Scientist: The target is orotate phosphoribosyltransferase from a Gammaproteobacteria bacterium.

Target sequence: MLAQQVLEFGQFTLKSGRRSPYFFNLGAIDSGDGIRRLGSAYAERLRRLGYVFDVIAGPAYKGIPIAVSTSIDMAATGHPVGVAYNRKERKEHGEGGVLVGMPLAQRKVVIVDDVLTAGTAVLELARLVREAGGHLVAVLVALDRQEYIEGGTQTALETISGELSVPVESIAGLNDVVRCIKNDPKYHEILTELANYQHAHCRVIE

Starting nanobody, numbered sequentially along the chain: EVQLVESGGGLVQAGGSLRLSCVASGITISNNFMAWYRQPPGNERDWVATIWRSFLNYADSVKGRFTVSRDNAKNTLYLQMNSLEPEDTATYYCWDNRRFIWGQGTLVTVSS

In silico complex, binder last:
């Protein structure tokens, strides 16, 4: 599974200052085969989720390879969709907007990205999609840590979902990671730490 | 065929209550991202409330007065509307994000 390539276990300090028994790093995927597999994972997740959409959009810069690789996998499996993304800077003398790719007016758009921290890139692309007359359907990210935001009662995905008025889905949550490694002797010792972390910081998924 | 059918609208006095229903067929709606919207006469469709999994969200204008809920056994989404005001007069629409479909709407009229 791609998750095993990008997950590290140990003692980490997150941006928030919170200590974590694991670290998730999509940056570890740096080959064409790895990117192909990542696009396959996103495409399969989208098929299982069953959303109706026309275009996959990815925010600059890390979302762009994800959007492209996902759309390629979908075309290869008989479900071609358009691709779009943003530039970080506007053209001064050309188009009025920063969107590149399939025109979005009246099209249903799914945004893909690697990780939501503050969600700034996803929020910006969502605004551009709507200004262009597109209909945002969902956001899909690689991992939901399922953690409450420090000082709050919502996770990052829930907060962004409320801001955007669309679902924010993930390929995997922390529960899925635990389920995946639970019978693997290699990870036996970390499972108690993960369970304690879930109890202390994470929303219970029923 | 996938359908959403709203019901429960009608004429009600200001301060009154109504419960709207949205019955889904052709899909199972448990855990879907679903919403209620409303369209006042002569105006655009406005967002009212959202339910996704266990997450609920409300427009500021209805917060504290309206409650969205879901009954999975009946495959039905509800909107409980309390303390109704004339400004709540609108056609109310149910929406399912997964299939990107709307219901036909149910008219709510709140009289002074």
């Amino acid at each position: 599974m791609l998750a095993q390539q990008v997950l590290e276990f140990g003692q980490f300090t997150l941006k928030s200052g919170r200590r974590s028994p694991y670290f998730f790093n999509l940056g570890a995927i740096d080959s064409g085969d790895g990117i192909r597999r990542l696009g396959s994972a996103y495409a399969e997740r989208l098929r299982r989720l069953g959303y109706v959409f026309d275009v996959i959009a990815g925010p600059a810069y890390k979302g762009i390879p994800i959007a492209v690789s996902t759309s390629i996998d979908m075309a290869a499996t008989g479900h071609p969709v358009g691709v779009a993304y943003n530039r970080k800077e506007r053209k001064e003398h050309g188009e009025g907007g920063v969107l590149v790719g399939m025109p979005l007016a009246q099209r249903k758009v799914v945004i893909v990205d690697d990780v939501l921290t503050a969600g700034t890139a996803v929020l910006e692309l969502a605004r551009l999609v709507r200004e262009a007359g597109g209909h945002l359907v969902a956001v899909l990210v690689a991992l939901d840590r399922q953690e409450y935001i420090e000082g709050g009662t919502q996770t990052a995905l829930e907060t962004i979902s409320g801001e955007l008025s669309v679902p924010v889905e993930s390929i995997a949550g922390l529960n899925d990671v635990v389920r995946c490694i639970k019978n693997d002797p290699k990870y036996h010792e970390i499972l108690t730490e993960l369970a304690n972390y879930q109890h202390a910081h994470c929303r219970v998924i029923e | 065929e996938v359908q959403l059918v709203e019901s429960g609208g009608g004429l009600v006095q200001a301060g009154g209550s109504l419960r709207l229903s949205c019955v889904a067929s052709g899909i199972t709606i448990s855990n879907n991202f679903m919403a209620w919207y409303r369209q006042p006469p002569g105006n655009e469709r406005d967002w009212v409330a959202t339910i996704w999994r266990s997450f609920l969200n409300y427009a500021d204008s209805v917060k504290g007065r309206f409650t969205v809920s879901r009954d999975n056994a009946k495959n039905t989404l509800y909107l409980q509307m309390n303390s109704l005001e004339p400004e709540d007069t609108a056609t109310y629409y149910c929406w399912d994000n997964r299939r990107f479909i709307w219901g036909q709407g149910t008219l709510v009229t709140v009289s002074s």

Colleague: Every structure and effect we discuss is computed by modelling rather than measured.

Scientist: The first variant is N32H, in the binder's CDR1, where the asparagine has no steady contact with the target. What happens?

Colleague: Predicted affinity increases, and this becomes the template, the design that new mutations are made on and compared with. The histidine makes no steady contact either. Elsewhere, the binder's R98 gains a salt bridge to target E169, while its W52 loses contact with target V168. Any benefit is probably indirect, perhaps through loop positioning.

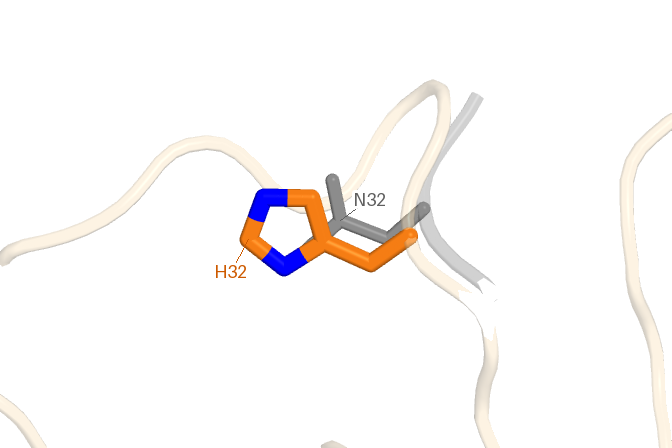
N32H, with no target residue near enough to draw; close-ups show the old side chain in gray, the new one in orange and target residues in blue. The close-ups each come from a single predicted structure, whose polar contacts are dashed; a bond that most other predictions lack is treated as absent in the text.

Scientist: What about F55L with R98E? F55, in CDR2, rests against target E158. R98, in CDR3, lies along target L49, G50 and Y51, hydrogen-bonds to the L49 backbone, pairs backbone to backbone with target V52, and bridges to E169.

Colleague: The pair is strongly disfavored by the calculation, with no reliable binding mode. Glutamate would bring a negative charge toward E169, which makes R98E a suspect, but this variant cannot separate the mutations.

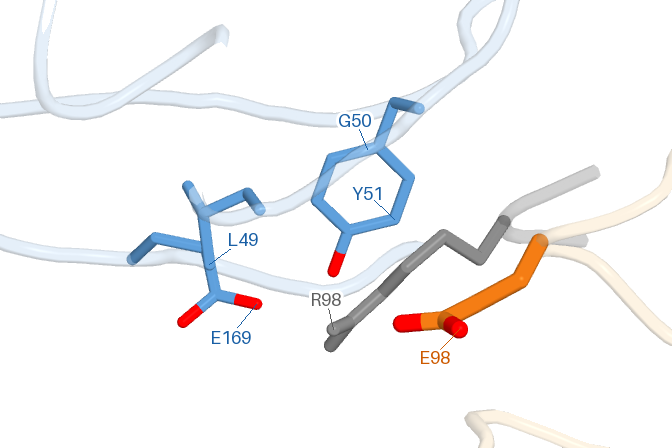
R98E with target L49, G50, Y51 and E169.

Scientist: In CDR1, F33 lies against the target loop of S165, V166 and P167. How does F33V fare?

Colleague: It underperforms badly in silico, and the model cannot place the binder with confidence. Valine is still hydrophobic, but it probably lacks the reach and broad face that let an aromatic ring cover this loop.

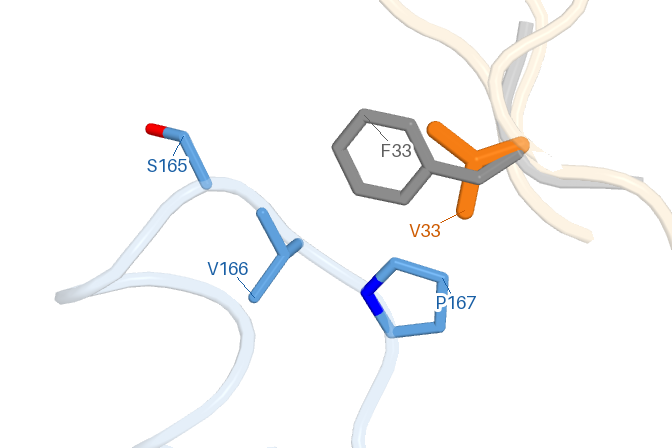
F33V, laid onto the template's pose, with target S165, V166 and P167.

Scientist: The binder's R53, in CDR2, also forms a salt bridge with target E169. What does R53G do?

Colleague: Predicted affinity decreases. Glycine has no steady target contact, although the binder's W52 regains target V168. Losing the charge pair may be the cost, and glycine could also loosen the loop.

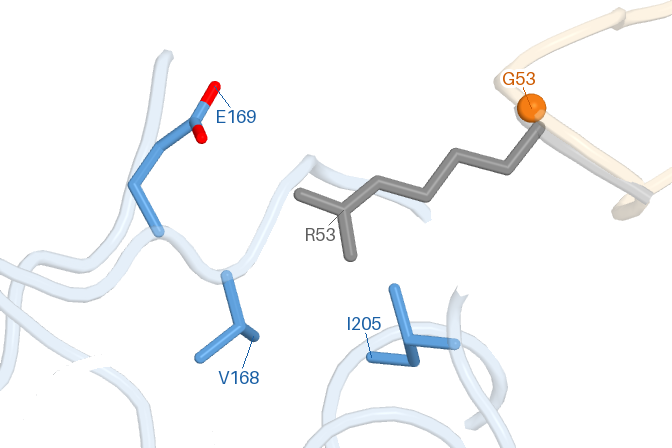
R53G with target V168, E169 and I205.

Scientist: And R98M? It replaces the arginine that runs along target L49 to V52 and reaches E169.

Colleague: The calculation disfavors it. Methionine keeps the packing on G50 and Y51 and the backbone pairing with V52, but loses L49 and the salt bridge. The binder's W52 picks up target V168, and its R53 sits near the like charge of target R45. I infer that a long, nonpolar chain does only part of arginine's job, and that the charged, hydrogen-bonding tip matters.

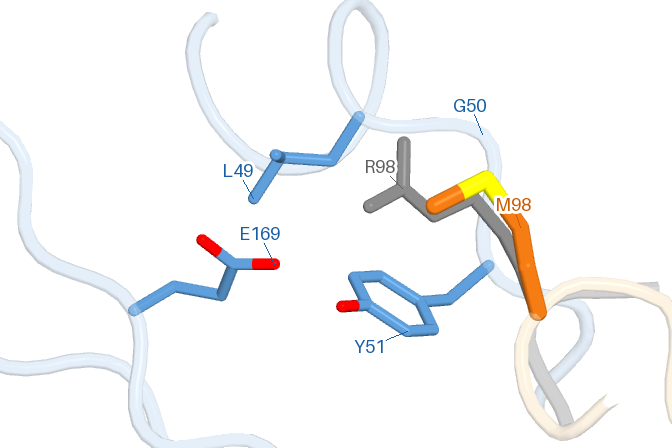
R98M with target L49, G50, Y51 and E169.

Scientist: Suppose F33Y is combined with W52F in CDR2. The binder's F33 covers target S165 through P167, and its W52 touches P167.

Colleague: That variant underperforms in silico. Tyrosine keeps the loop contacts and adds a hydrogen bond to the S165 backbone, while phenylalanine still touches P167. The binder's R98 no longer packs against target L49. Neither mutation can be blamed alone, but an added hydrogen bond evidently doesn't guarantee a gain.

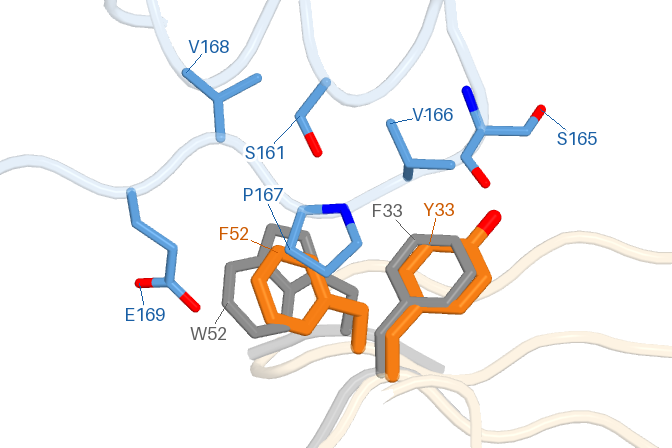
F33Y and W52F with target S161, S165, V166, P167, V168 and E169.

Scientist: R99, in CDR3, only grazes target G50 and V52. Does R99K make a difference?

Colleague: Predicted affinity is essentially unchanged, so the template keeps arginine. Lysine hydrogen-bonds to the G50 backbone, and the binder's W52 touches target V168 again. Exchanging one long, positive side chain for another seems to matter little at this edge of the interface.

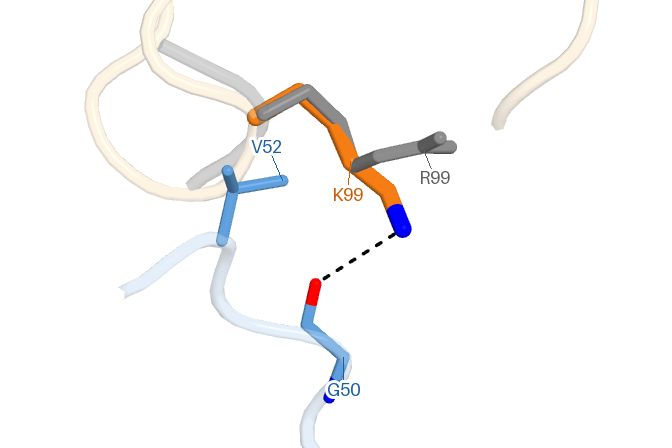
R99K with target G50 and V52.

Scientist: How about W52L with F100W? The binder's W52 rests on target P167, and F100, in CDR3, sits against target K108, H135 and V137.

Colleague: This pair is favored by the calculation, and both mutations enter the template. Leucine contacts S165 and V166 as well as P167. Tryptophan keeps the phenylalanine's partners and also reaches target V52. Leucine may fit the loop more closely, and the larger ring may cover more surface, but I can't divide the credit. The binder's R53 loses its bridge to E169, so that bridge appears dispensable in this setting.

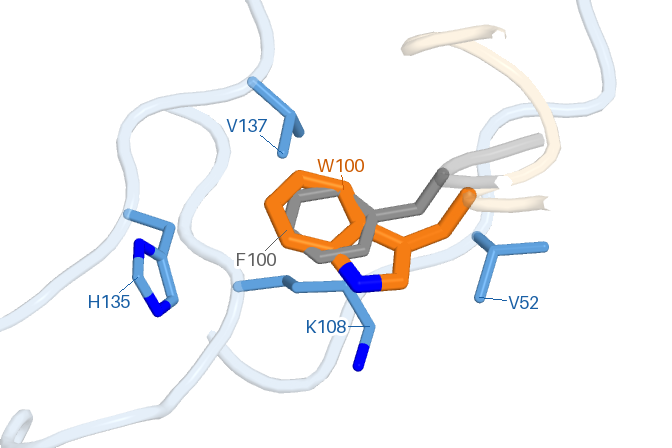
F100W with target V52, K108, H135 and V137.

Scientist: N97, in CDR3, packs against target V137 and hydrogen-bonds to its backbone. What comes of N97Q?

Colleague: It lowers predicted affinity. Glutamine retains both interactions, and the binder's R98 gains a hydrogen bond to target Y51, but its F33 loses target V166. The extra methylene may force a shift that disturbs neighboring packing.

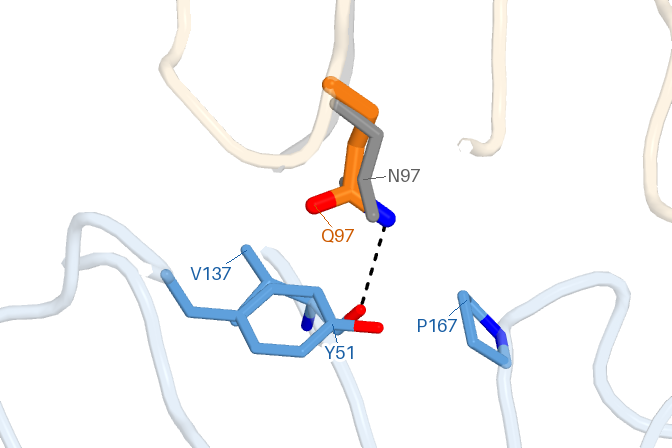
N97Q with target Y51, V137 and P167.

Scientist: What about F55L by itself? In the present template, the binder's F55 leans on G162 in a target helix.

Colleague: It outperforms the template in silico and is carried forward. Leucine only brushes G162, so the contacts don't explain the gain; perhaps a smaller side chain is easier to accommodate beside the helix. This also points toward R98E as the trouble in the earlier pair, though that template was different.

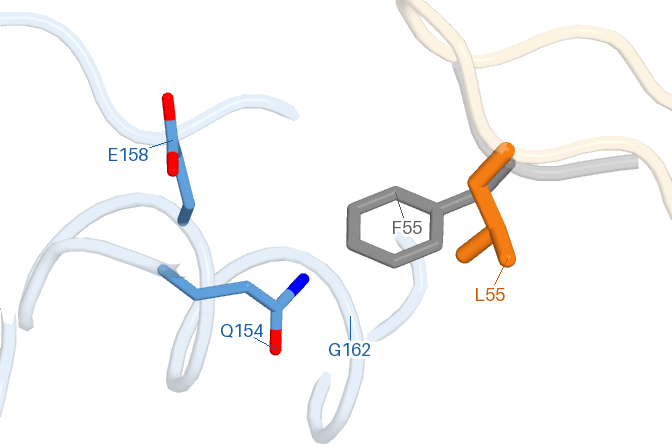
F55L with target Q154, E158 and G162.

Scientist: Take L52A together with R98Q. The binder's L52 covers target S165 through P167, and its R98 holds the L49 to V52 stretch and E169.

Colleague: Predicted affinity falls sharply, and no dependable complex emerges. Alanine offers little to pack with, and glutamine is shorter than arginine and uncharged. Either change, or both, could be responsible.

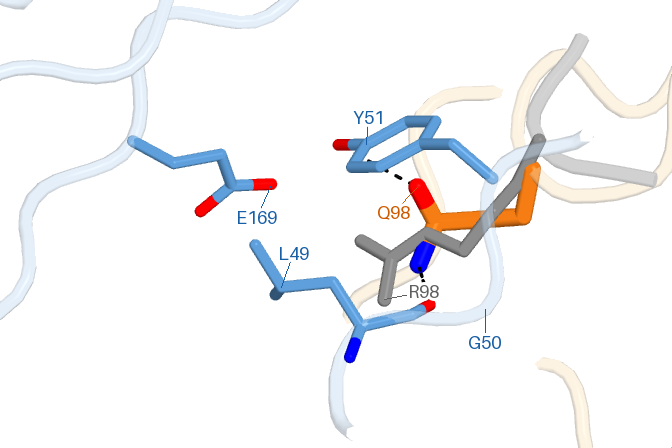
R98Q with target L49, G50, Y51 and E169.

Scientist: And L52Y with W100F? The binder's leucine is on that same target loop, and its tryptophan is against target K108, H135 and V137.

Colleague: The calculation disfavors the combination. Phenylalanine keeps those partners, whereas tyrosine touches only P167, as tryptophan and phenylalanine did in earlier variants at binder position 52. That is consistent with leucine suiting the loop better, although the smaller ring at 100 could also contribute.

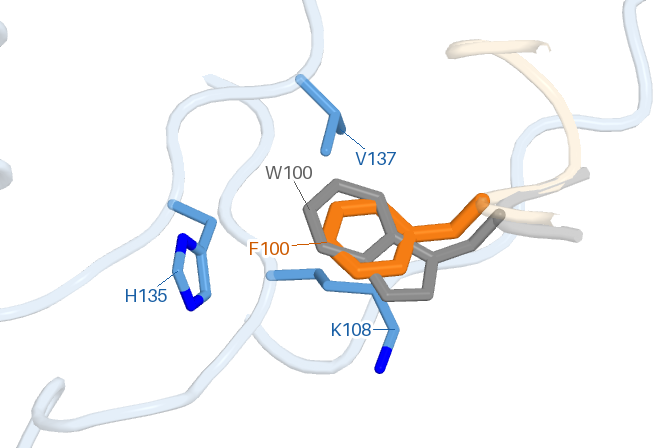
W100F with target K108, H135 and V137.

Scientist: The binder's R53 now just skims target V168, and its R99 skims target G50 and V52. What do R53Y and R99N do together?

Colleague: They are heavily disfavored by the calculation, which finds no convincing placement. Such light contacts don't explain so large a loss. Both mutations remove a positive charge, so electrostatics or loop shape may be involved.

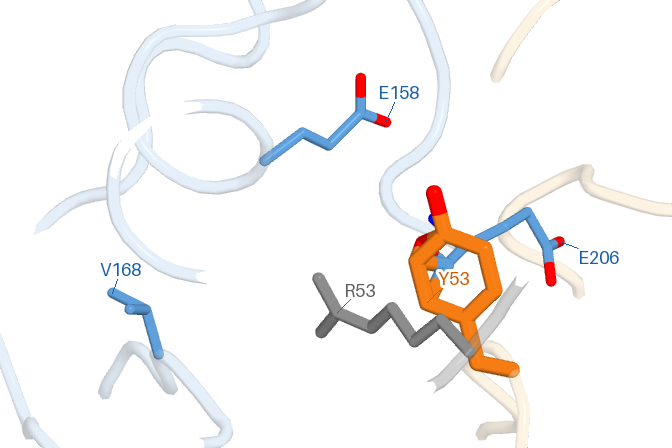
R53Y with target E158, V168 and E206.

Scientist: What if N97S replaces the asparagine that hydrogen-bonds to the backbone of target V137?

Colleague: There is a large decrease in predicted affinity. Serine hardly meets V137, the hydrogen bond is gone, and the binder's L52 loses target S165. Serine can form hydrogen bonds, but it is probably too short to make this one.

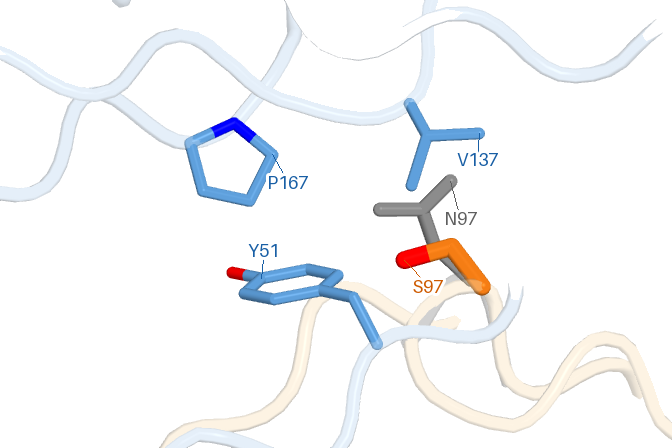
N97S with target Y51, V137 and P167.

Scientist: How does R98V compare, given the arginine's contacts with target L49 through V52 and E169?

Colleague: It underperforms by a wide margin in silico. Like methionine, valine keeps G50, Y51 and the backbone pairing with V52, while losing L49 and E169. The main-chain interaction survives both substitutions but appears insufficient. Valine's short, branched shape may add to the cost, although the two were made on different templates.

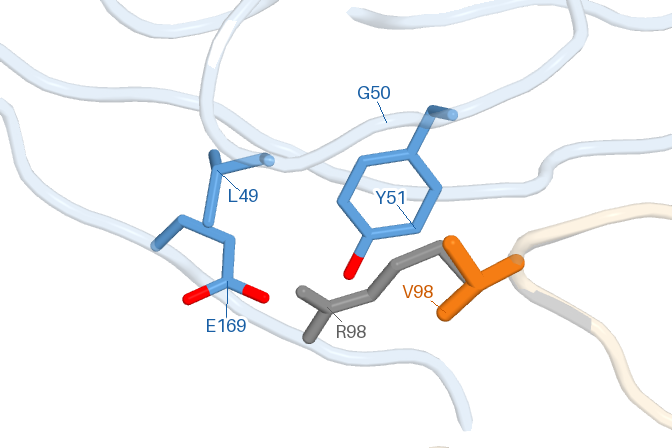
R98V with target L49, G50, Y51 and E169.

Scientist: Consider F33I with R98Y. The binder's F33 is on target S165, V166 and P167, and its R98 again spans the L49 stretch and E169.

Colleague: Predicted affinity drops steeply, and the binder's position becomes uncertain. Isoleucine removes the ring at 33, and tyrosine removes the charge at 98. Both changes resemble single mutations that were disfavored, but their separate effects are unknown.

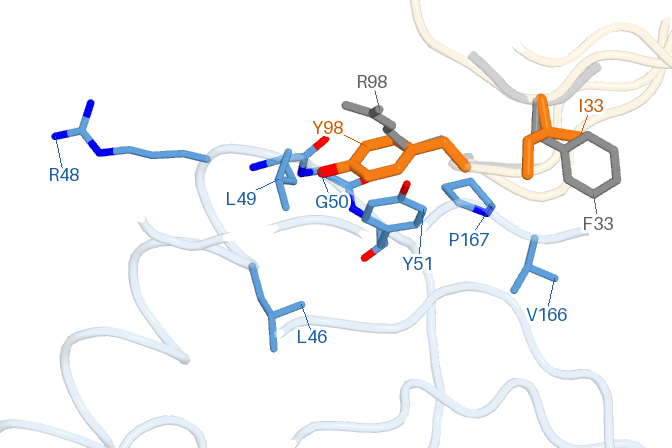
R98Y and F33I, laid onto the template's pose, with target L46, R48, L49, G50, Y51, V166 and P167.

Scientist: And N97F, in place of the asparagine bonded to the target's V137 backbone?

Colleague: The calculation strongly disfavors it. Phenylalanine makes only glancing contact with target Y51 and V137, and its side chain cannot supply the hydrogen bond. Together with serine and glutamine, this suggests that the position needs a polar group at just the right reach.

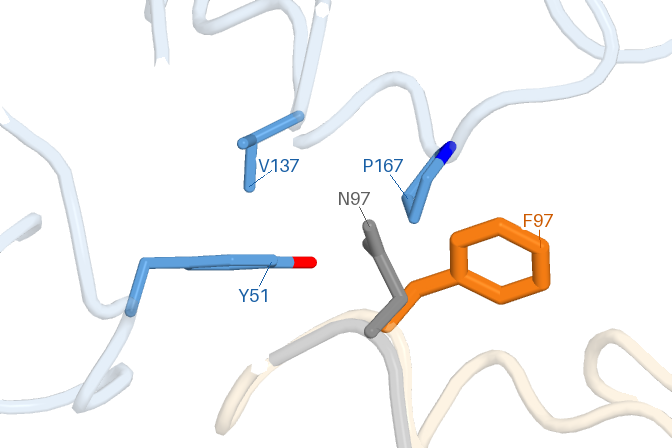
N97F with target Y51, V137 and P167.

Scientist: Which design comes out best overall?

Colleague: The template carrying N32H, W52L, F55L and F100W. It far outperforms the starting nanobody in silico, and its interface is predicted with confidence.

Final sequence: EVQLVESGGGLVQAGGSLRLSCVASGITISNHFMAWYRQPPGNERDWVATILRSLLNYADSVKGRFTVSRDNAKNTLYLQMNSLEPEDTATYYCWDNRRWIWGQGTLVTVSS

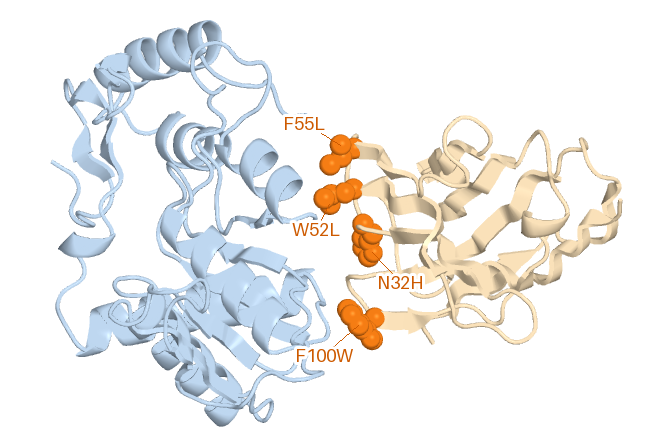
The whole final complex, with the target in pale blue, the binder in pale orange and side chains that differ from the start as orange spheres.

Scientist: So what does this target want from a binder?

Colleague: The predictions favor a CDR3 that combines backbone hydrogen bonds with packing. Binder position 98 is best as arginine, following target L49 to V52 and pairing with E169. Position 97 is best as asparagine, whose amide reaches the backbone of target V137. Tryptophan at 100 covers target K108, H135 and V137, while phenylalanine at 33 and leucine at 52 share the target's S165 to P167 loop. The support for L52 and W100 comes only from paired mutations.

Away from those main contacts, the predictions favor histidine at binder position 32 and leucine at 55, and accept arginine or lysine at 99. They argue against trading the ring at 33 for a small branched side chain, lengthening or shortening the residue at 97, or giving up the arginine at 98. Replacing the binder's R53 also looks risky, however little it seems to touch.